# Side-chain substitutions in a minibinder against a STAS domain protein

The target, a STAS domain-containing protein from Gammaproteobacteria: MTDTITIDCGQRLSIDQAEALFSEAEKSVHHGGEITLDASAVQFCDTAGLQLLLSLQITLEKTGHRIHWHSLSDAVRETAGYLGLSRALHITDNTEH

The starting binder, 63 residues long: SLARRKEMARLLMETIREIMKEMGPEQRKIMKEAFEDFVKQAADLPAFKGAKEVLEEGLAKLN

Folding the sequences together gives this model.
């Protein structure tokens, strides 16, 4: 069983924070880990940040992985819906199943 | 490496085009405007350093 890495998105999911998440997640995937994001505390989510997370999702798919969401805030859900990225980022009405 | 960053940019553009195919006109406009803003910021990101031209070429192909 591979270790699951849960990454705290903090209170802002801006492009700068998404870059840091991208780097950390990419390292974990090289070691065969699963990536889970905890976005429950996110109060602000910008559109560029989510597009960078889409780039992360694309990278993970090349190795058979994907983003998993531990928890989501309304800010993340609303921004993803605004951009039409909910399915691509695996964002559902339920946080996790 | 620069080659990996360019490949990522190409895959991102292909993915965005596929997602936009299923959008109505209003949603496509929103997505395109958001992506234009992203491309302006991408030149400063380590993940896309040197790949801005790939992003710009893909942007020009969006409907």
């Amino acid at each position: 069983m591979t270790d699951t890495i849960t990454i705290d998105c903090g209170q802002r999911l801006s492009i700068d924070q998404a870059e840091a998440l991208f780097s950390e997640a990419e390292k974990s995937v090289h070691h065969g880990g699963e990536i889970t994001l905890d976005a429950s505390a996110v109060q602000f989510c910008d559109t560029a940040g989510l597009q960078l997370l889409l780039s992360l999702q694309i990278t993970l798919e090349k190795t058979g992985h994907r983003i998993h969401w531990h928890s989501l805030s309304d800010a993340v859900r609303e921004t993803a819906g605004y951009l039409g990225l909910s399915r691509a980022l695996h964002i559902t009405d339920n946080t996790e199943h | 490496s620069l080659a990996r960053r360019k490949e990522m940019a190409r895959l991102l553009m292909e993915t965005i085009r596929e997602i936009m195919k299923e959008m109505g006109p209003e949603q496509r406009k929103i997505m395109k405007e958001a992506f234009e803003d992203f491309v302006k910021q991408a030149a400063d990101l380590p993940a896309f350093k040197g790949a801005k031209e790939v992003l710009e070429e893909g942007l020009a192909k969006l409907n």

The site was largely helical. Binder helix 1 lay along target L54, S55 and I58, while helix 2 ran from target Y82 and L83 past Q51 to I15. The following binder loop reached target E19 and L52, and target E26 and K62 offered further charges. All structures and outcomes here were computed, and none has been checked by experiment.

## 1. E7N/I16R/I30L/F35R

Under E7N/I16R/I30L/F35R, predicted binding was worse, so the starting design remained the incumbent, or best so far. Binder E7 had paired with target K62, while I16, I30 and F35 had rested against target L54, Y82 and Q51, respectively. The candidate could not be placed reliably. Arginine may have been costly at formerly nonpolar contacts, but no substitution was isolated.

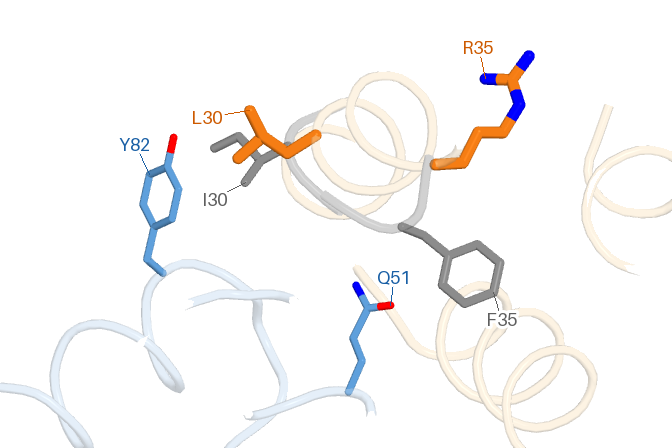
I30L and F35R near target Q51 and Y82, with old side chains gray, new ones orange and target residues blue. Throughout, dashed lines are the polar contacts of just the one model drawn; the text goes by what most predictions agree on, which may be fewer bonds.

## 2. M8E/A47L

The binder was changed by M8E/A47L, and predicted binding improved. M8 had leaned on target F22 and S55, whereas E8 formed a salt bridge with K62 and a hydrogen bond to T59. In the binder loop, A47 had lacked a stable partner, but leucine reached target F22 and L52. Either charge pairing or added nonpolar contact could have helped, and both substitutions were kept.

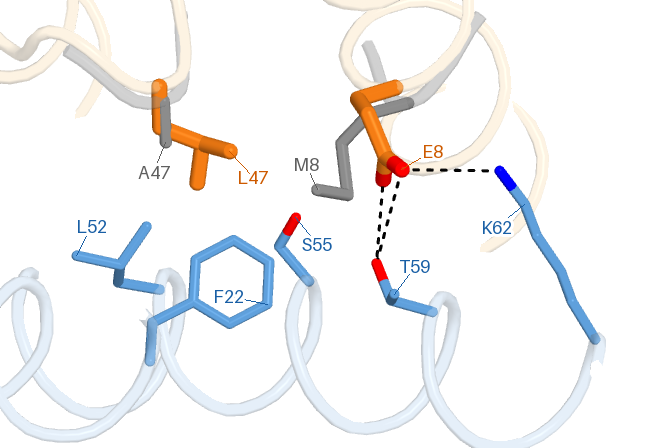
M8E and A47L with target F22, L52, S55, T59 and K62.

## 3. R4E/A34T

The sequence containing R4E/A34T was predicted to bind more tightly and became the incumbent. On helix 2, A34 had offered target Q51 a backbone hydrogen bond. Threonine, with its hydroxyl and methyl groups, bonded to Q51 and also fitted against target T47 and L83. R4E gave up a salt bridge to target E26, making threonine the more obvious, though unproven, contributor.

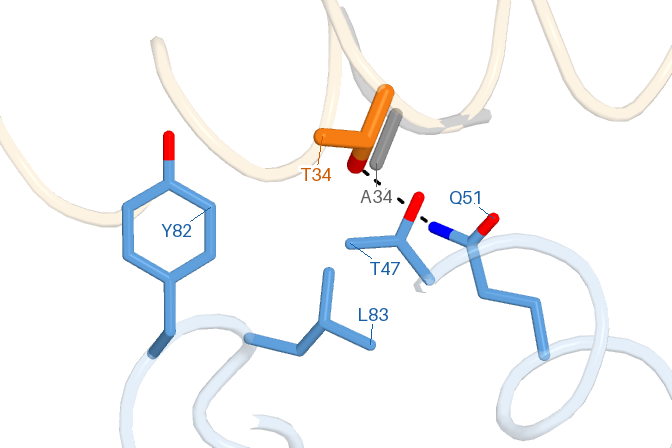
A34T among target T47, Q51, Y82 and L83.

## 4. E8M/T34A

Computed affinity following E8M/T34A turned out lower. Binder position 8 exchanged its polar links to target T59 and K62 for contact with S55, and position 34 fell back to its backbone bond with target Q51. Either reversion could have accounted for the decline.

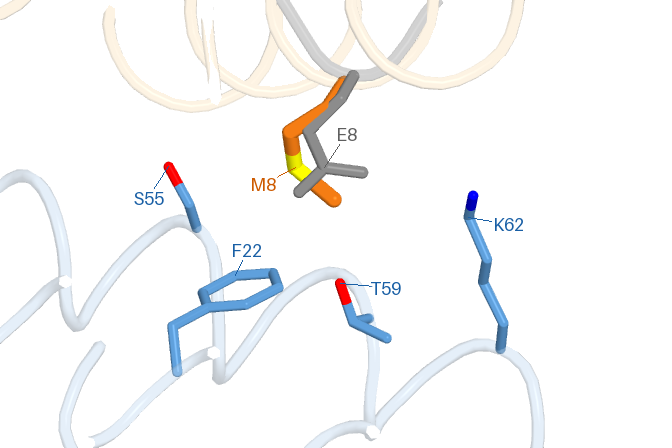
E8M beside target F22, S55, T59 and K62.

## 5. L11S/T15I/Q27Y/M31S

If tested, L11S/T15I/Q27Y/M31S would be expected to fall far behind the incumbent. Binder L11 and T15 had covered target I58, Q27 had hydrogen-bonded to the backbone of target Y82 and L83, and M31 had nestled against L83 and L85. No dependable binding geometry emerged. The serines presumably removed useful nonpolar surface, and tyrosine may have been a poor stand-in for the glutamine amide.

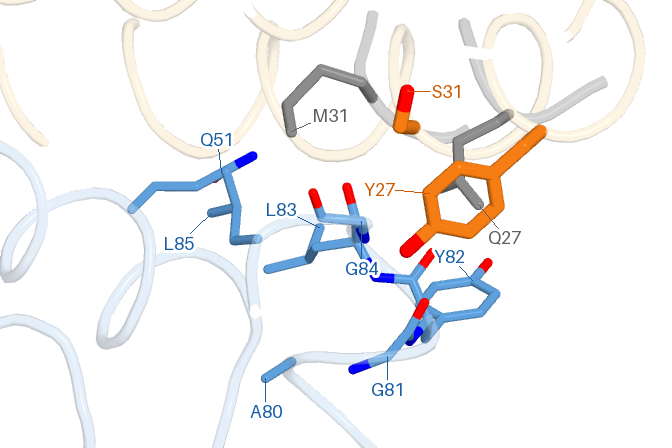
Q27Y and M31S laid onto the earlier design's pose, near target Q51, Y82, L83 and L85.

## 6. E8M/L11D/T34A/F35T

In silico, the affinity of E8M/L11D/T34A/F35T improved over the incumbent, and all four substitutions were carried forward. Binder position 11 traded nonpolar contact with target I58 for a salt bridge to K62, which binder E7 also engaged. T35 hydrogen-bonded to target Q51, where phenylalanine had merely rested. M8 met target F22, and A34 met T47.

Since E8M/T34A alone had been unfavorable, the gain pointed to L11D/F35T as a pair, plausibly because each gave a polar target side chain a complementary partner.

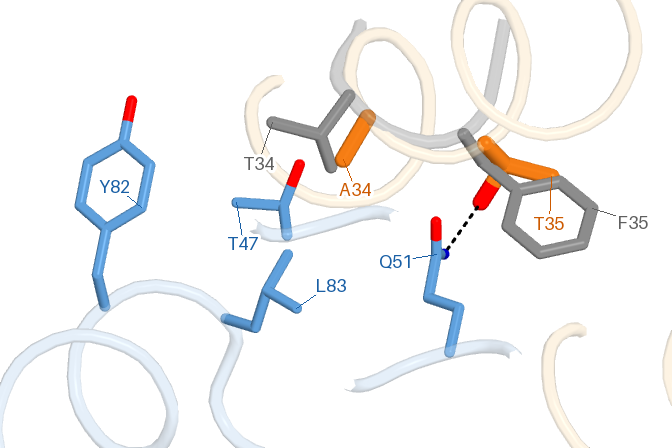
T34A and F35T with target T47, Q51, Y82 and L83.

## 7. M8I/A42V

Under M8I/A42V, modelled binding was worse. Valine on helix 2 reached target I15 better than alanine had, but the branched I8 only grazed target F22, against which methionine had settled. Binder L47 also lost its packing against target E19. These losses may have outweighed the closer fit at I15.

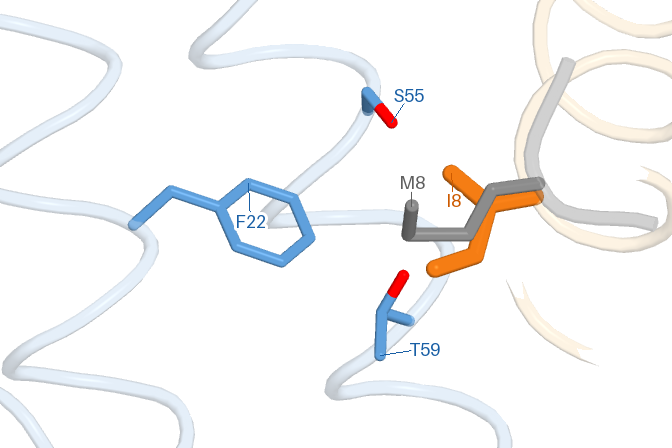
M8I near target F22, S55 and T59.

## 8. I19M/I30W/L47M

The binder was changed by I19M/I30W/L47M, and the predicted result was weaker binding. M19 made firmer contact with target L85, and M47 kept leucine's partners. W30, however, only brushed target Y82, where isoleucine had sat snugly. Nearby, binder M23 lost target G84 and Q27 lost its bond to the L83 backbone, suggesting that added bulk unsettled this end of the interface.

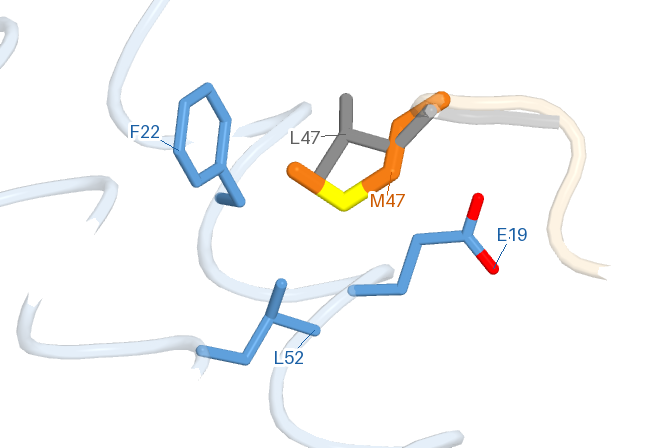
L47M against target E19, F22 and L52.

## 9. M31E/A34H

The sequence containing M31E/A34H bound more loosely in the prediction. H34 extended alanine's contact with target T47 to Y82 and L83 and added hydrogen bonds. E31 bonded to target Q51 but abandoned methionine's contacts with L83 and L85. The new polar bonds probably could not repay uncovering those leucines and bringing a charge into the interface.

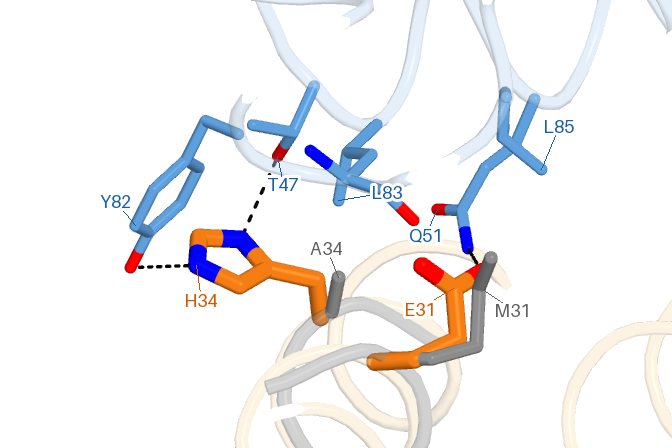
M31E and A34H with target T47, Q51, Y82, L83 and L85.

## 10. Q27F/M31V

Predicted affinity following Q27F/M31V turned out far lower, and the binder's placement was too uncertain to read contacts. A phenylalanine side chain cannot make Q27's hydrogen bonds to the target backbone, and valine has less reach than M31 toward target L83 and L85. As in candidate 5, both positions changed together, so their shares remained unresolved.

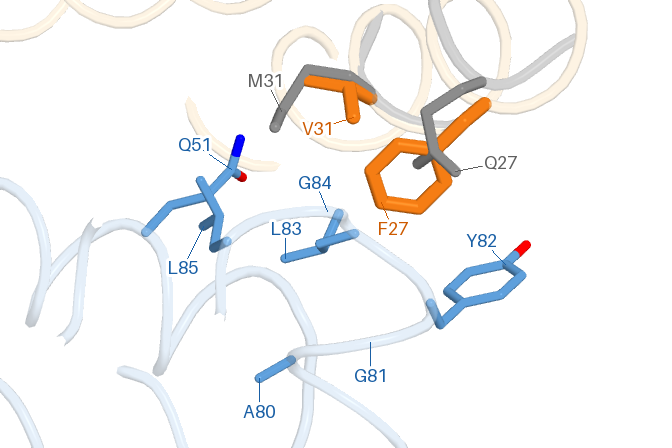
Q27F and M31V superimposed on the earlier design's pose, beside target Y82, L83, G84 and L85.

## 11. M23Y/P46Y

If tested, M23Y/P46Y would be expected to come out about level with the incumbent, which stayed in place. Y23 replaced methionine's contact with target G84 by hydrogen bonds to the L83 and G84 backbone. Y46 replaced proline's contact with target E19 by a backbone hydrogen bond. These loop exchanges may have been individually neutral or may have cancelled.

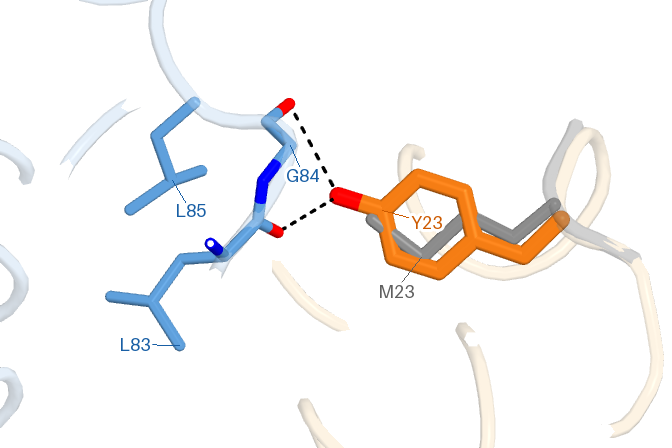
M23Y beside target L83, G84 and L85.

## 12. A34Q/F38L

In silico, the affinity of A34Q/F38L declined sharply. On helix 2, F38 had spanned target I15, A48, Q51 and L52, but the smaller leucine lost I15 and L52. Q34 added a hydrogen bond to target T47 and reached Y82 and L83. Losing the ring was a plausible cause, although a large residue at position 34 had also accompanied the decline in candidate 9.

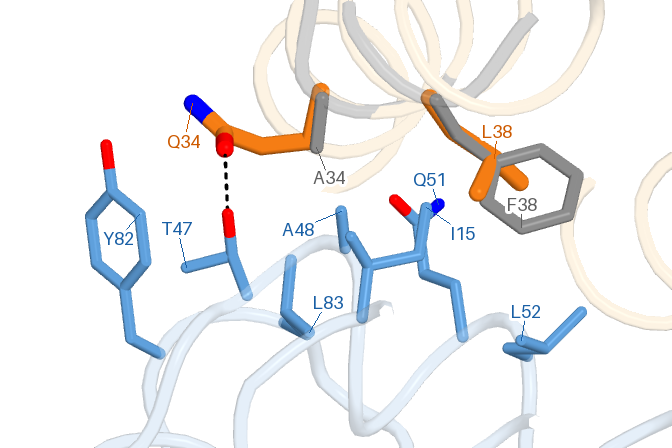
A34Q and F38L among target I15, T47, A48, Q51, L52, Y82 and L83.

## 13. M8D/D44K/L47R

Under M8D/D44K/L47R, predicted binding was better, and this candidate became the incumbent. R47 gave up target L52 but still lay against E19 and F22, adding salt bridges to E19 and E26 and a hydrogen bond to S23. Its long stem and charged tip seemed well matched to an aromatic residue flanked by acids. Binder position 8 left target F22 to pair with K62, while K44 found no lasting partner. The individual contributions were not separated.

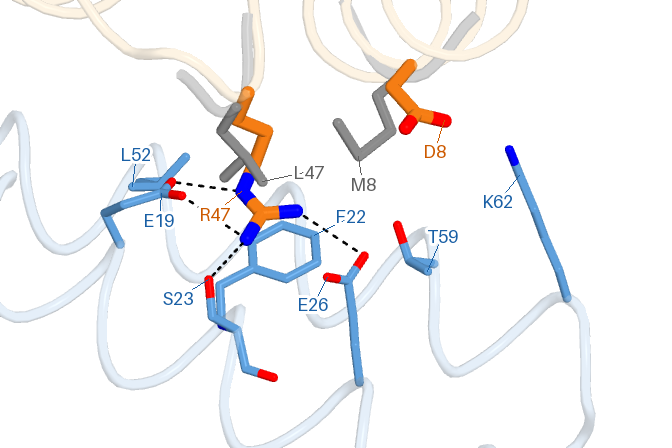
L47R and M8D with target E19, F22, S23, E26 and K62.

## 14. T15Y/F38Y

The binder was changed by T15Y/F38Y, and computed binding was impaired. Y38 kept all of phenylalanine's partners, while Y15 added target A88 to L54 and I58. Elsewhere, binder D8, L12 and M23 lost their respective contacts with target K62, I58 and G84. The larger residue at 15 may have displaced helix 1, though burying a hydroxyl at 38 could also have cost something.

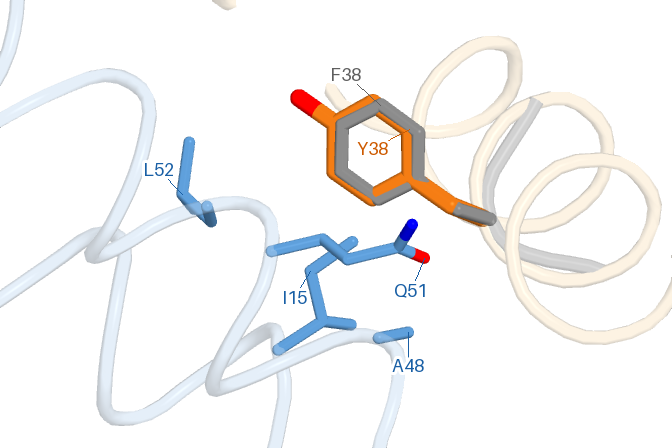
F38Y against target I15, A48, Q51 and L52.

## 15. L12Y/L45W

The sequence containing L12Y/L45W was predicted to bind far more loosely. The local contacts did not explain this: Y12 retained target L54, S55 and I58 and gained a hydrogen bond to Q51, while W45 stayed on I15. However, binder T15 lost target L54, R47 lost S23 and F48 lost L52, hinting that the larger rings disturbed their neighbors.

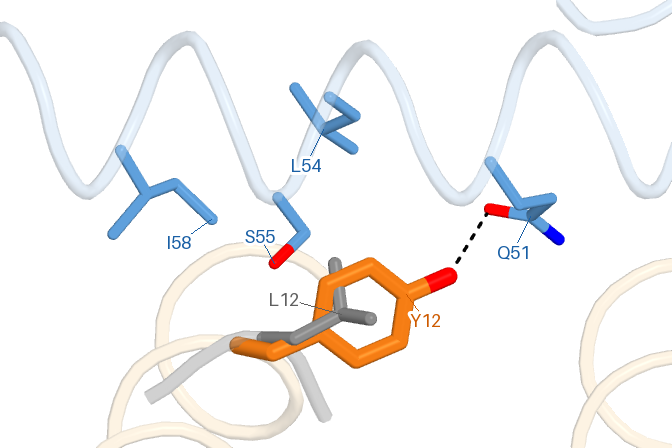
L12Y with target Q51, L54, S55 and I58.

## 16. M23Q/R47L

Modelled affinity following M23Q/R47L turned out lower. L47 still touched target E19 and F22 but could not supply arginine's salt bridges or its bond to S23. Q23 swapped contact with target G84 for a hydrogen bond to the L83 backbone. The result was consistent with a useful role for R47, although it did not isolate one.

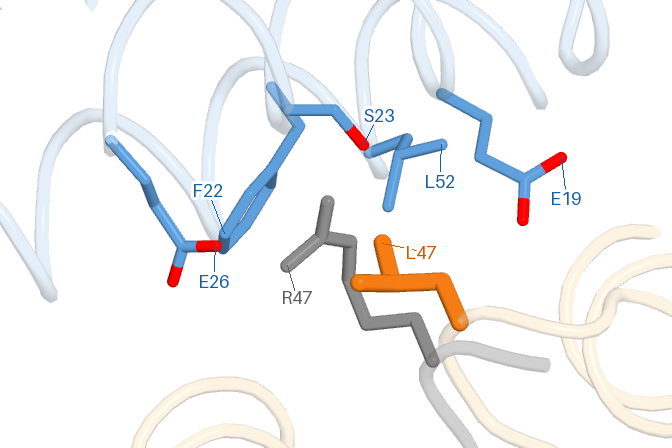
R47L near target E19, F22, S23, E26 and L52.

## 17. L12Q/I30R/R47W/F48L

If tested, L12Q/I30R/R47W/F48L would be expected to trail the incumbent by a wide margin. Q12 kept leucine's partners and hydrogen-bonded to target S55 and the Q51 backbone, but put an amide beside nonpolar L54 and I58. R30 remained on target Y82, W47 forfeited the salt bridges to E19 and E26, and L48 scarcely reached L52. Binder Q27 also shifted a bond from target L83 to G81. Several penalties probably accumulated.

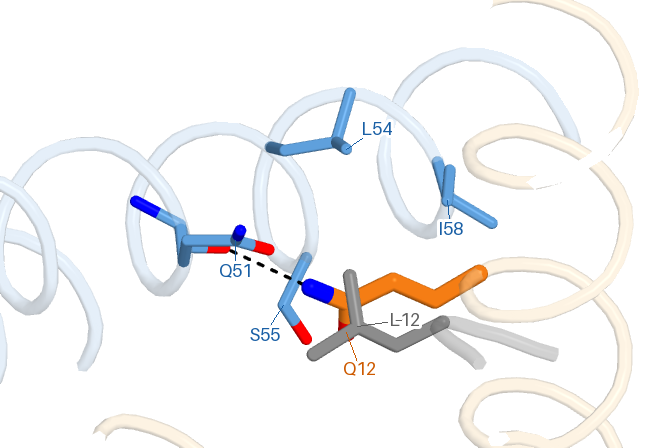
L12Q beside target Q51, L54, S55 and I58.

## 18. T15W/M31F/R47Y

In silico, the affinity of T15W/M31F/R47Y fell far below the incumbent's, and no trustworthy arrangement of the complex resulted. Bulky rings replaced the compact T15, which had faced target L54 and I58, and the flexible M31, which had faced L83 and L85. Tyrosine removed the charge opposite target E19 and E26. Crowding and lost charge pairing were both plausible causes.

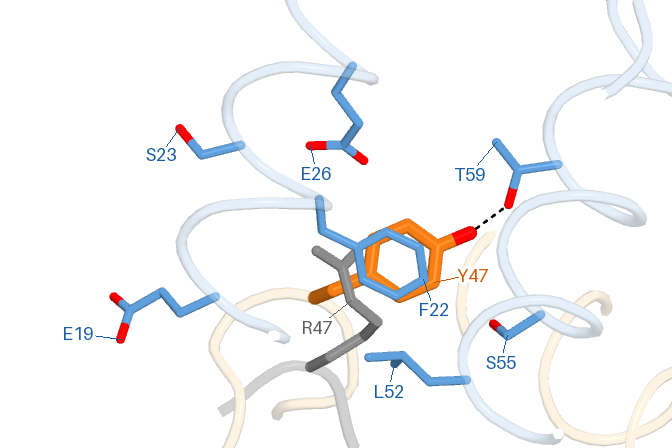
R47Y with target E19, F22, S23, E26 and L52.

## 19. M23Y/A42Y

Under M23Y/A42Y, predicted binding was worse. Y23 kept contact with target G84 and again bonded to the L83 and G84 backbone. Y42 found no consistent partner where alanine had skimmed target I15, and binder R47 lost its bond to target S23. The near-neutral candidate 11 had also contained M23Y, casting suspicion on A42Y, although the background and accompanying substitution differed.

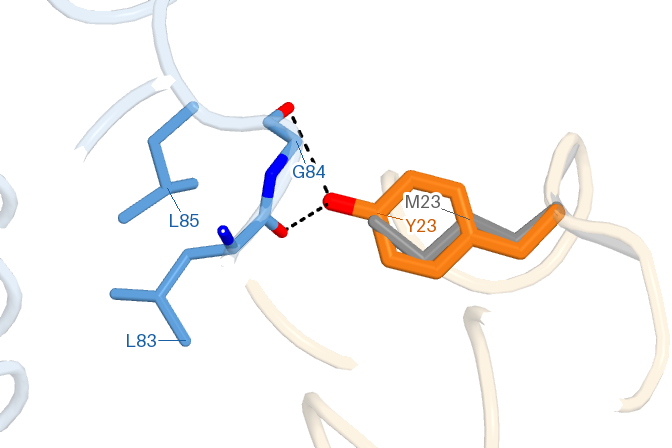
M23Y near target L83, G84 and L85.

## The best design and what the target favors

The best design was candidate 13: SLAERKEDARDLMETIREIMKEMGPEQRKIMKEATEDFVKQAAKLPRFKGAKEVLEEGLAKLN

It differed from the start by R4E/M8D/L11D/F35T/D44K/A47R and was predicted to bind far better.

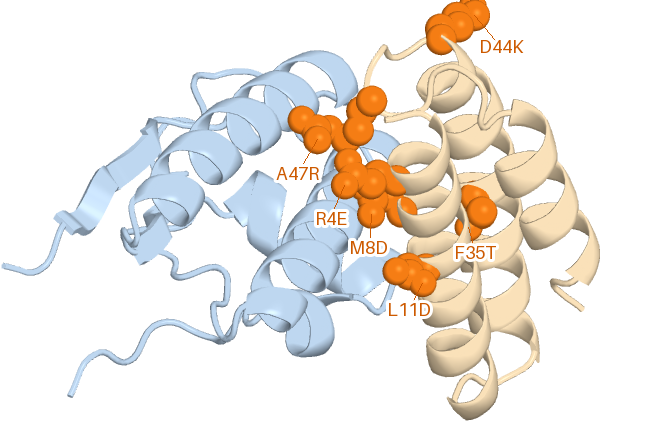
The final complex, with the target pale blue, the binder pale orange and side chains that differ from the start as orange spheres.

The predictions favored a closely fitted, mostly nonpolar center: binder L12 and a compact T15 against target L54 and I58, I30 against target Y82, and a flexible M31 against target L83 and L85. The ring of binder F38 bridged target I15 and L52, supported by binder L45 and F48.

Around that center, they favored matched polar partners. Binder Q27 supplied an amide to the backbone of target Y82 and L83, and T35 a small hydrogen-bonding side chain to target Q51. Acids at binder positions 8 and 11 faced target K62, while arginine at 47 lay across target F22 and engaged E19, S23 and E26.

They disfavored replacing binder Q27 and M31 together, and went against candidates that shrank F38 or F48, put large side chains at 34, or introduced bulky aromatics at 12, 15, 30, 42 or 45. Because substitutions came in groups, these preferences remain inferences. Extra hydrogen bonds alone were no guarantee of better predicted binding, particularly when neighboring contacts were lost.